Substitutions in a minibinder against an M48 family metallopeptidase

The target is an M48 family metallopeptidase from Paracoccaceae.

Target sequence: RLRDNRLEVETVSGTEEDIRGRLRAWYRVRGRDYMSRRIDTLVSSLPWVEAPPPFRLMEMSRQWGSCSPSGEIILNPHLVKAPRNCIDYVLIHEMAHLKHHDHGPAFWKLIDTHAGDWRKAKYHLDGLVEVLFTD

Starting binder sequence: MTKEEVVEKYKKILEKLKPYINKELIDQMIEILKKGKSVREINIQFDVFMERIMEFVEFMGRSNQ

Modelled complex:
């Protein structure tokens, strides 16, 4: 069946499928934009990073991010939902791999110097479950 | 409930999420709800957003292991 023209589309534009489609597209665009802006901002404070590294979004089942051997940052799309301090921690963690490939003392010194109190970020994320269940 | 009442209800819920969820996304979702054309549209928009939040909460549970 051919959908009616503009009028029926406007009346049907409130259909659940159309609304879901618009929100999925909105989410994808906003997530990429947010990560790009955060990376650009953080790079100015990370002396071993000369320019914003390339990045891409990819669903990963147990990771927030990774750093490829080529220096591309791979980010879980779910990360954009986290508070900024959590997002910054993950971004700094992955960009630290541009300097140190392993998680030795030098790597963690970079994290401690630049990433702030990441344990507080984790505590806030754990608290979200309690807020959802108690309210 | 009127459109305005439904938006206000959902806004209060979304504001409680700001300590735990990206505040920019919360603010943007509130603006989307305010522009909704009907109660039905606003309800669907909120439900979809909360589904995405619950996916994130589930992922956090796995990645904290």
């Amino acid at each position: 069946r051919l959908r009616d023209n503009r009028l029926e589309v406007e009346t049907v534009s409130g259909t659940e499928e159309d609304i879901r489609g618009r929100l999925r597209a909105w989410y994808r665009v906003r997530g990429r934009d947010y990560m790009s802006r955060r990376i650009d901002t953080l790079v100015s404070s990370l002396p071993w990073v000369e320019a914003p590294p390339p990045f891409r979004l990819m669903e990963m089942s147990r990771q927030w991010g990774s750093c490829s051997p080529s220096g591309e940052i791979i980010l879980n799309p779910h990360l954009v939902k986290a508070p900024r301090n959590c997002i910054d921690y993950v971004l700094i963690h992955e960009m630290a791999h541009l300097k140190h490939h392993d998680h030795g003392p030098a790597f963690w010194k970079l994290i401690d110097t630049h990433a702030g109190d990441w344990r507080k970020a984790k505590y806030h994320l754990d608290g979200l479950v309690e807020v959802l269940f108690t309210d | 409930m009127t459109k305005e009442e439904v938006v206000e209800k959902y806004k209060k819920i979304l504001e409680k999420l700001k300590p735990y969820i990206n505040k920019e996304l919360i603010d943007q979702m509130i603006e989307i709800l305010k522009k909704g054309k009907s109660v039905r549209e606003i309800n669907i928009q909120f439900d979809v957003f909360m589904e995405r939040i619950m996916e994130f909460v589930e992922f956090m549970g796995r990645s904290n292991q």

All structures and changes in binding described here come from computation, not from experiment.

Round 1. What does Leu25Thr do in the binder's second helix? Prediction: The design ranks lower, so the starting binder remains the current lead. Leu25 rests against the target's Trp26, Tyr27 and Lys81, whereas with threonine the model cannot place the binder reliably. A shorter, more polar side chain probably covers this largely aromatic patch poorly.

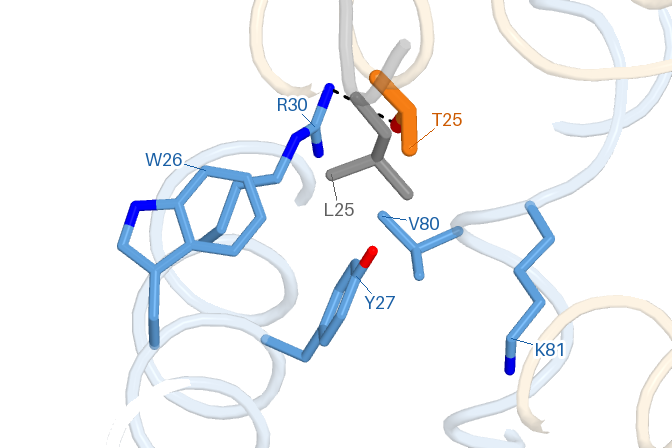
Leu25Thr near the target's Trp26, Tyr27 and Lys81, with the old side chain in gray, the new one in orange and target residues in blue. Dashes in these pictures mark polar contacts in a single prediction; the discussion ignores those that don't recur across predictions.

Round 2. How does Gln45Met, in the third helix, fare? Prediction: The modelled interface improves greatly, and this design becomes the current lead. Both side chains touch the target's Leu23, but methionine offers it a nonpolar partner in place of an amide, which may explain the gain. The binder also repositions, bringing its Phe49 against the target's Leu23 and Trp26.

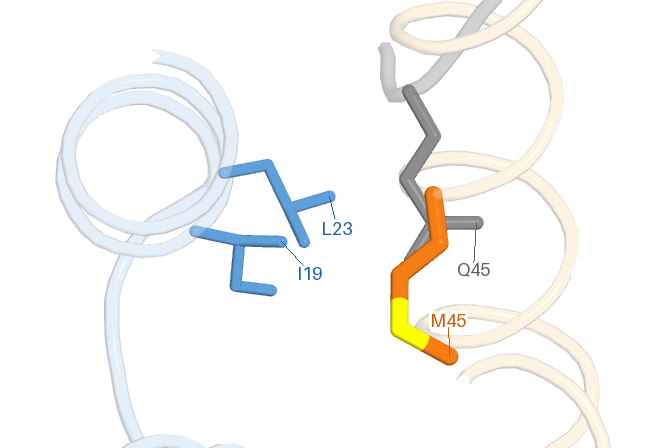
Gln45Met beside the target's Ile19 and Leu23.

Round 3. What follows from Glu51Pro and Ser63Tyr, both in the third helix? Prediction: The pair is strongly disfavored by the calculation and is dropped. Position 51 loses its salt bridge to the target's Arg20, and position 63 trades a hydrogen bond with the target's His124 for contact with Tyr123. Proline, lacking a backbone NH, may also distort the helix, though the two effects cannot be separated.

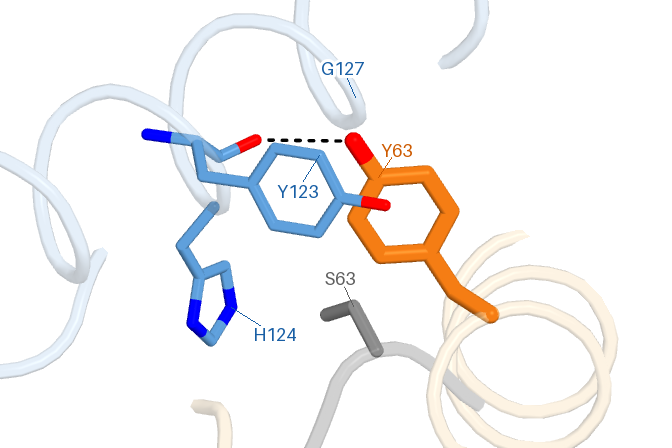
Ser63Tyr with the target's Tyr123, His124 and Gly127.

Round 4. What about Asn22Phe, in the loop before the second helix, with Met60Leu in the third? Prediction: The design ranks far lower and is set aside. In the current lead, Asn22 lies against the target's Tyr34 and hydrogen-bonds to the backbone at Val80 and Lys81, while Met60 meets the target's Pro83 and His124. The variant has no dependable binding position. Phenylalanine cannot supply asparagine's side-chain hydrogen bond, but either substitution could be responsible.

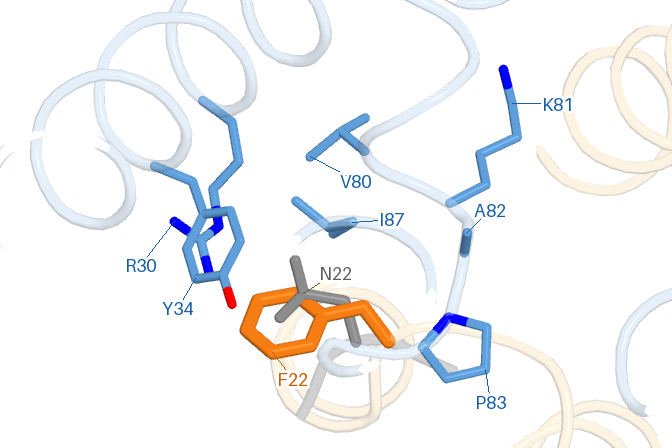
Asn22Phe near the target's Tyr34, Val80 and Lys81.

Round 5. How does the loop substitution Asn22Trp fare alongside Glu55Met in the third helix? Prediction: This binder is much less likely to bind, by the model, and the current lead stays. Its placement is uncertain, so nothing can be said of what replaces Asn22's hydrogen bonds or Glu55's contact with the target's Val131 and Leu132. The shared feature with round 4 suggests, without proving, that a large ring fits poorly at position 22.

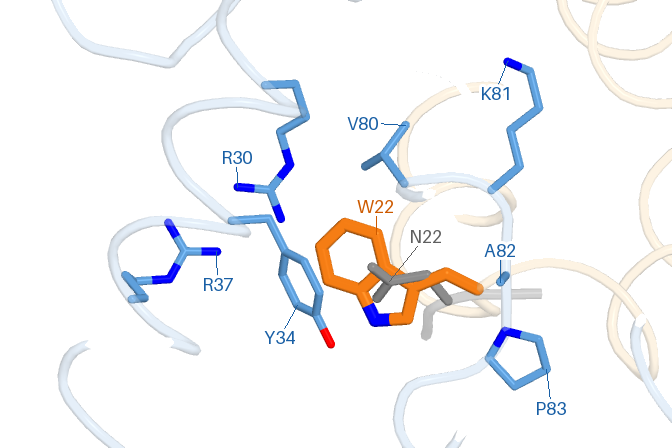
Asn22Trp near the target's Tyr34, Val80 and Lys81.

Round 6. What happens with Gln28Asp and Met29Leu, neighbors in the second helix? Prediction: The modelled interface deteriorates, and neither is kept. Both original residues touch the target's Trp26. Asp28 still does and adds a salt bridge to Arg30, but Leu29 only grazes Tyr27. As the binder moves, its Phe49 leaves the target's Leu23 and Trp26, so lost nonpolar contact may outweigh the new charge pair.

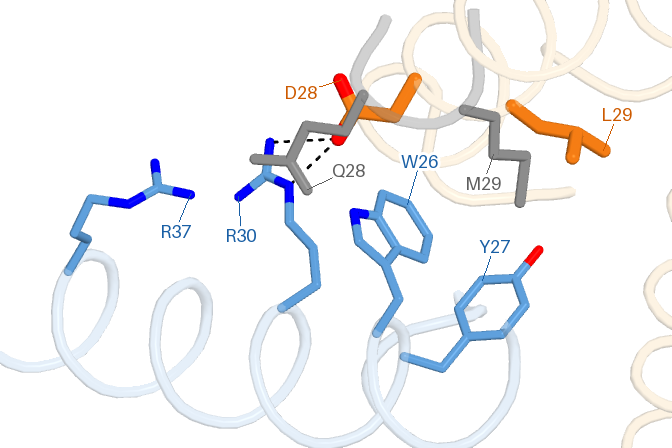
Gln28Asp and Met29Leu with the target's Trp26, Tyr27 and Arg30.

Round 7. What is the effect of Lys3Arg in the first helix and Arg52Ile in the third? Prediction: Together they are predicted to stabilize the complex, and both enter the current lead. Position 3 stays off the interface. Arg52 has no lasting partner, whereas Ile52, in a shifted complex, nestles against the target's Arg24, Tyr27 and Lys81, with a backbone hydrogen bond to Lys81. Putting a nonpolar group in place of a positive charge among basic residues is the likelier cause, though it is not tested alone.

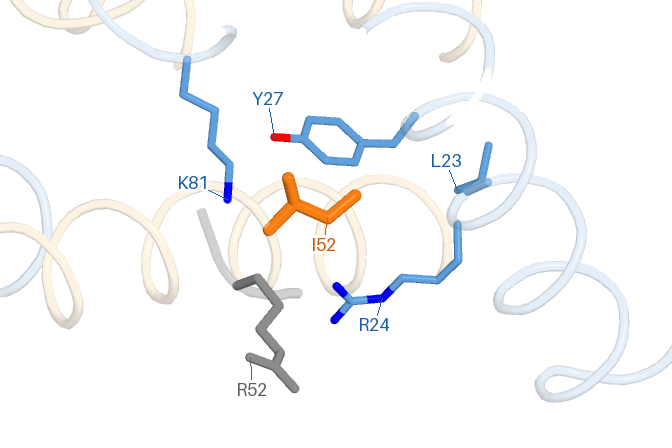
Arg52Ile with the target's Arg24, Tyr27 and Lys81, the old binder superimposed on the new pose.

Round 8. How does the binder respond to Leu25Lys in the second helix and Phe59His in the third? Prediction: It ranks far lower, leaving the current lead unchanged. Lys25 gives up leucine's contacts with the target's Trp26 and Lys81 and merely brushes Arg30, Gly31 and Val80. His59 stays by the target's Trp64 and His78 and gains hydrogen bonds, including one to Asn76. The binder's Glu24 loses its salt bridge to the target's Arg37. Given round 1, losing Leu25 is the stronger suspect.

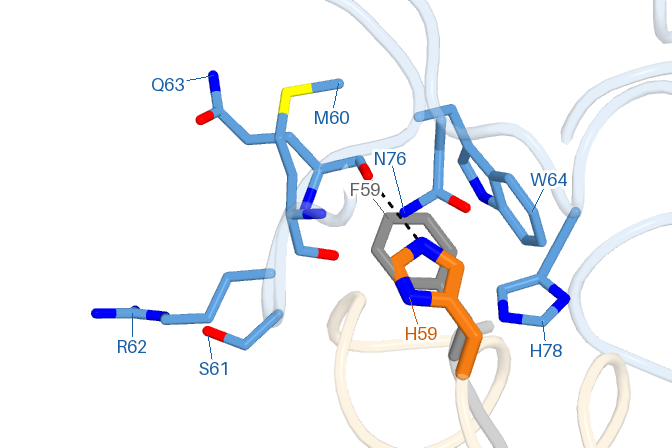
Phe59His among the target's Met60, Gln63, Trp64, Asn76 and His78.

Round 9. What comes of Phe56Leu and Phe59Ile in the third helix? Prediction: The ranking is essentially unchanged, and the phenylalanines are retained. Leu56 keeps the target's Trp64 and Lys81, exchanging His78 and Ala82 for Leu128. Ile59 holds only His78, where phenylalanine also reaches Asn76 and the loop from Ser61 to Trp64. A new salt bridge from the binder's Glu55 to the target's Lys81 may compensate, but aromatic rings seem optional here.

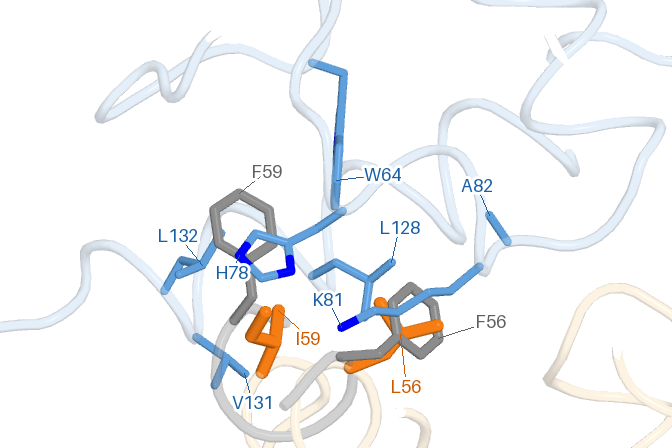
Phe56Leu and Phe59Ile with the target's Trp64, His78, Lys81 and Leu128, the old binder superimposed on the new pose.

Round 10. What does Glu51Gln do in the third helix? Prediction: The calculation shows no clear preference, so Glu51 stays. Its salt bridges to the target's Arg20 and Arg24 fade to glancing contacts, while the binder's Asp47 pairs with Arg20 instead. This charge appears replaceable, which points toward proline or Tyr63 as the difficulty in round 3.

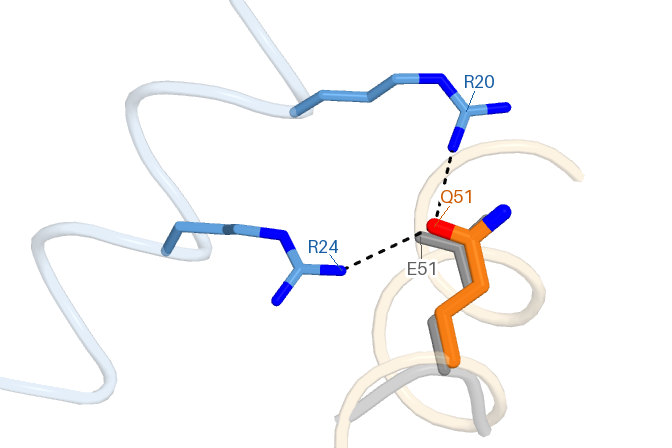
Glu51Gln facing the target's Arg20 and Arg24.

Round 11. What about Met29Val in the second helix with Met45Lys in the third? Prediction: The combination is predicted to destabilize the complex and is discarded. Val29 still meets the target's Trp26, and Lys45 touches Ile19 as well as Leu23. However, the binder's Leu25 and Phe49 both lose the target's Trp26. A charge beside Leu23 may be costly, as may valine's weak helix preference.

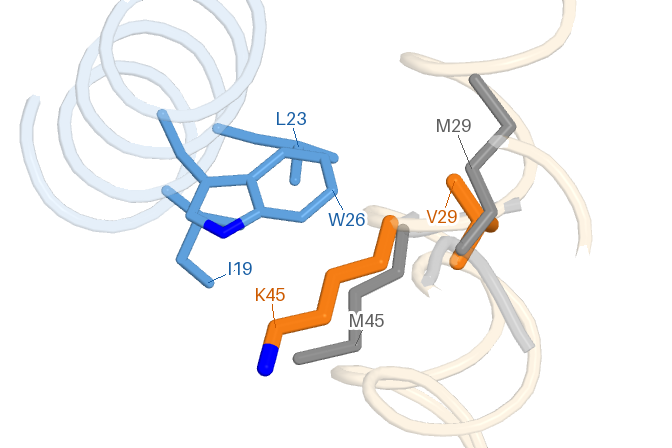
Met29Val and Met45Lys with the target's Ile19, Leu23 and Trp26.

Round 12. How does Met45Trp fare on its own in the third helix? Prediction: It is disfavored by the calculation, and methionine remains. Tryptophan preserves contact with the target's Leu23, yet the binder's Glu24 and Gln28 lose their hold on the target's Arg30. Nonpolar character alone seems insufficient: a rigid, bulky ring may seat the binder less well than a flexible chain.

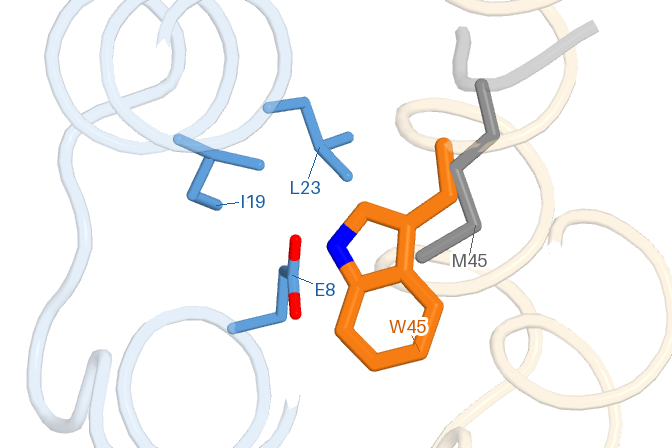
Met45Trp beside the target's Ile19 and Leu23.

Round 13. What follows from Asn64Trp in the binder's C-terminal tail? Prediction: The design ranks about level with the current lead and is not adopted. Asparagine only skims the target's Lys122, while tryptophan lies against Val129. Elsewhere, the binder's Gln28 fits less closely against the target's Arg30. Extra nonpolar contact from a presumably mobile tail seems to add little.

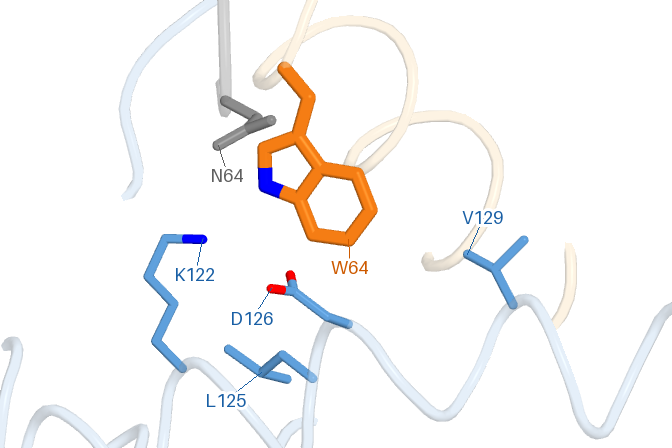
Asn64Trp near the target's Lys122 and Val129.

Round 14. What happens with Arg40Lys, early in the third helix? Prediction: The modelled interface is about as good as before, and Arg40 is kept. Arginine hydrogen-bonds to the backbone of the target's Gly14, whereas the shorter lysine finds no regular partner. That peripheral bond apparently contributes little.

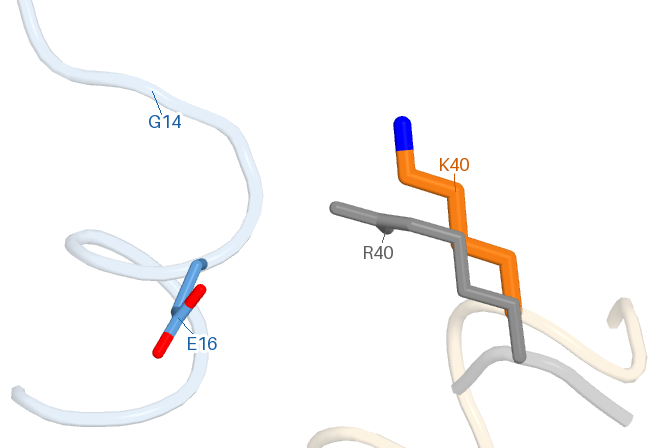
Arg40Lys near the target's Gly14 and Glu16.

Round 15. What is the result of Asn22Val in the loop and Gln28Trp in the second helix? Prediction: The binder is less likely to bind, by the model, so both are dropped. Val22 keeps the backbone bond to the target's Lys81 and reaches Ile87, but loses the hydrogen bond to Val80. Trp28 adds the target's Tyr27 while giving up a hydrogen bond to Arg30. The binder's Glu24 swaps the target's Arg30 and Arg37 for Arg84. Added nonpolar contact seemingly fails to repay the polar losses.

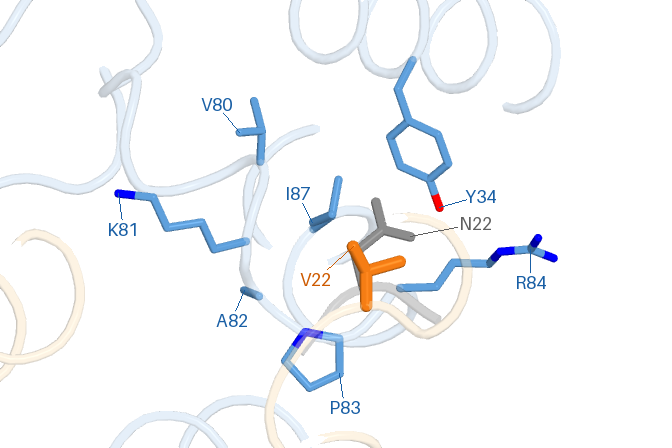
Asn22Val with the target's Tyr34, Val80, Lys81 and Ile87.

Round 16. How do Lys16Ala in the first helix and Met29Trp in the second fare? Prediction: The ranking hardly moves, and the current lead stands. Alanine removes a salt bridge to the target's Asp135, while Trp29 meets the target's Trp26 as methionine does. Unless the effects cancel, that bridge is dispensable and position 29 has room for a large side chain.

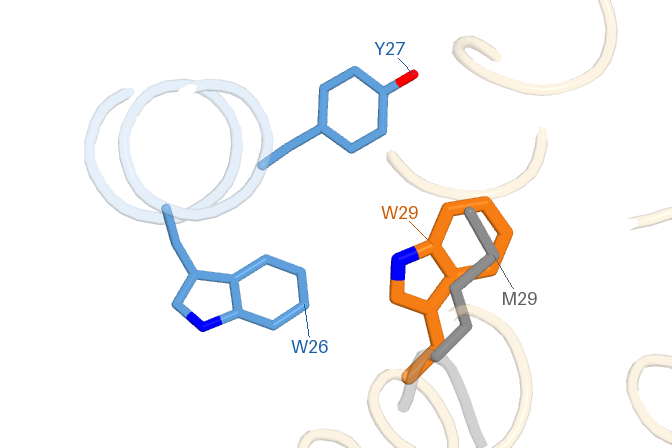
Met29Trp beside the target's Trp26 and Tyr27.

Round 17. What does Glu24Asp do in the second helix? Prediction: It is neither favored nor disfavored, so glutamate stays. The shorter acid keeps the salt bridge to the target's Arg30 and the contact with Tyr34, but no longer reaches Arg37. Either acid appears adequate on this basic surface.

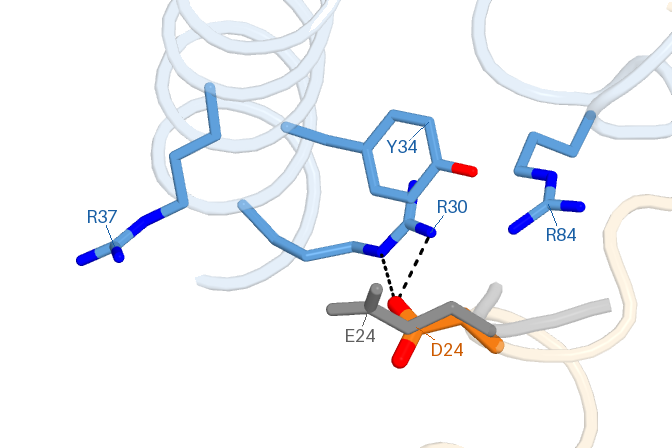
Glu24Asp with the target's Arg30, Tyr34 and Arg37.

Round 18. What comes of Tyr10His in the first helix and Phe49Ala in the third? Prediction: The design ranks higher and becomes the current lead. Position 10 has no persistent target contact either way, and Ala49 gives up phenylalanine's contacts with the target's Leu23 and Trp26. Meanwhile, the binder's Asn22 gains a backbone hydrogen bond to the target's Ala82, and Met29 reaches the target's Tyr27. Less bulk may let the binder settle differently, but the contacts do not clearly explain the gain or show which substitution produces it.

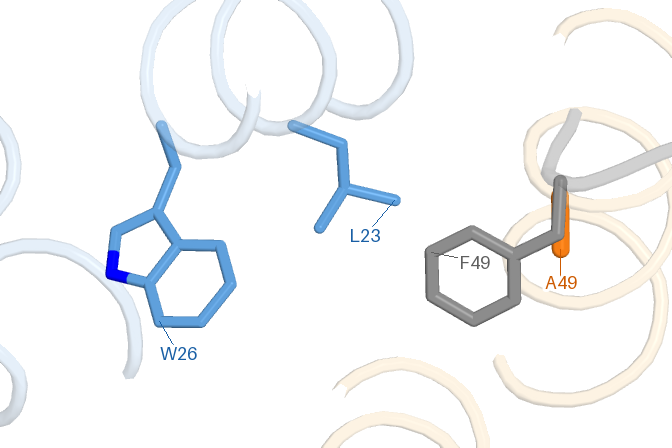
Phe49Ala near the target's Leu23 and Trp26.

The best design overall carries Lys3Arg, Tyr10His, Gln45Met, Phe49Ala and Arg52Ile. It ranks far above the start, and its interface is predicted with confidence.

Final binder sequence: MTREEVVEKHKKILEKLKPYINKELIDQMIEILKKGKSVREINIMFDVAMEIIMEFVEFMGRSNQ

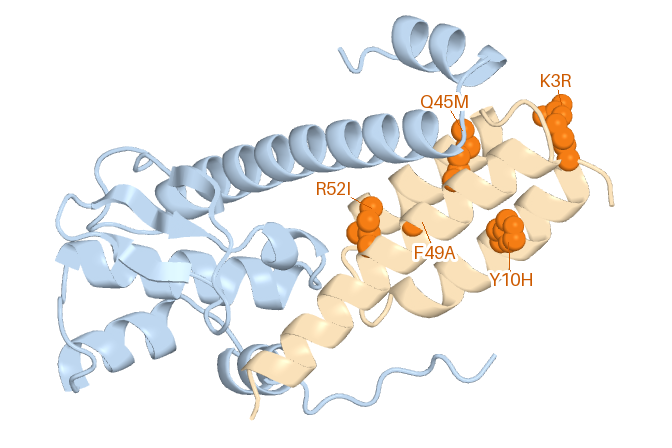
The whole final complex, with the target in pale blue, the binder in pale orange and the side chains that differ from the start as orange spheres.

What does this target want from a binder? The predictions favor nonpolar side chains of moderate size along the target helix bearing Leu23, Trp26 and Tyr27. The clearest single-substitution evidence supports methionine over glutamine or tryptophan at binder position 45, and leucine over threonine at 25. Isoleucine at 52 and alanine at 49 are also favored, though each arrives with another substitution.

The predictions also lean toward keeping the binder's Asn22, which hydrogen-bonds to the target's backbone from Val80 to Ala82. Every design replacing it ranks lower, although each carries a second change. Binder positions 56 and 59 cover the target's Trp64 and His78 and accept aromatic or aliphatic residues. Acids at binder positions 24 and 51 complement the target's arginines, but the former can be shortened and the latter neutralized at little predicted cost. The binder's Lys16, Arg40 and Asn64 appear to matter less.

The calculations caution against polar or charged residues at binder positions 25 and 45, large rings at 22 and 45, and probably proline within the third helix or a positive charge at 52. They favor a good fit over simply adding bulk or contacts.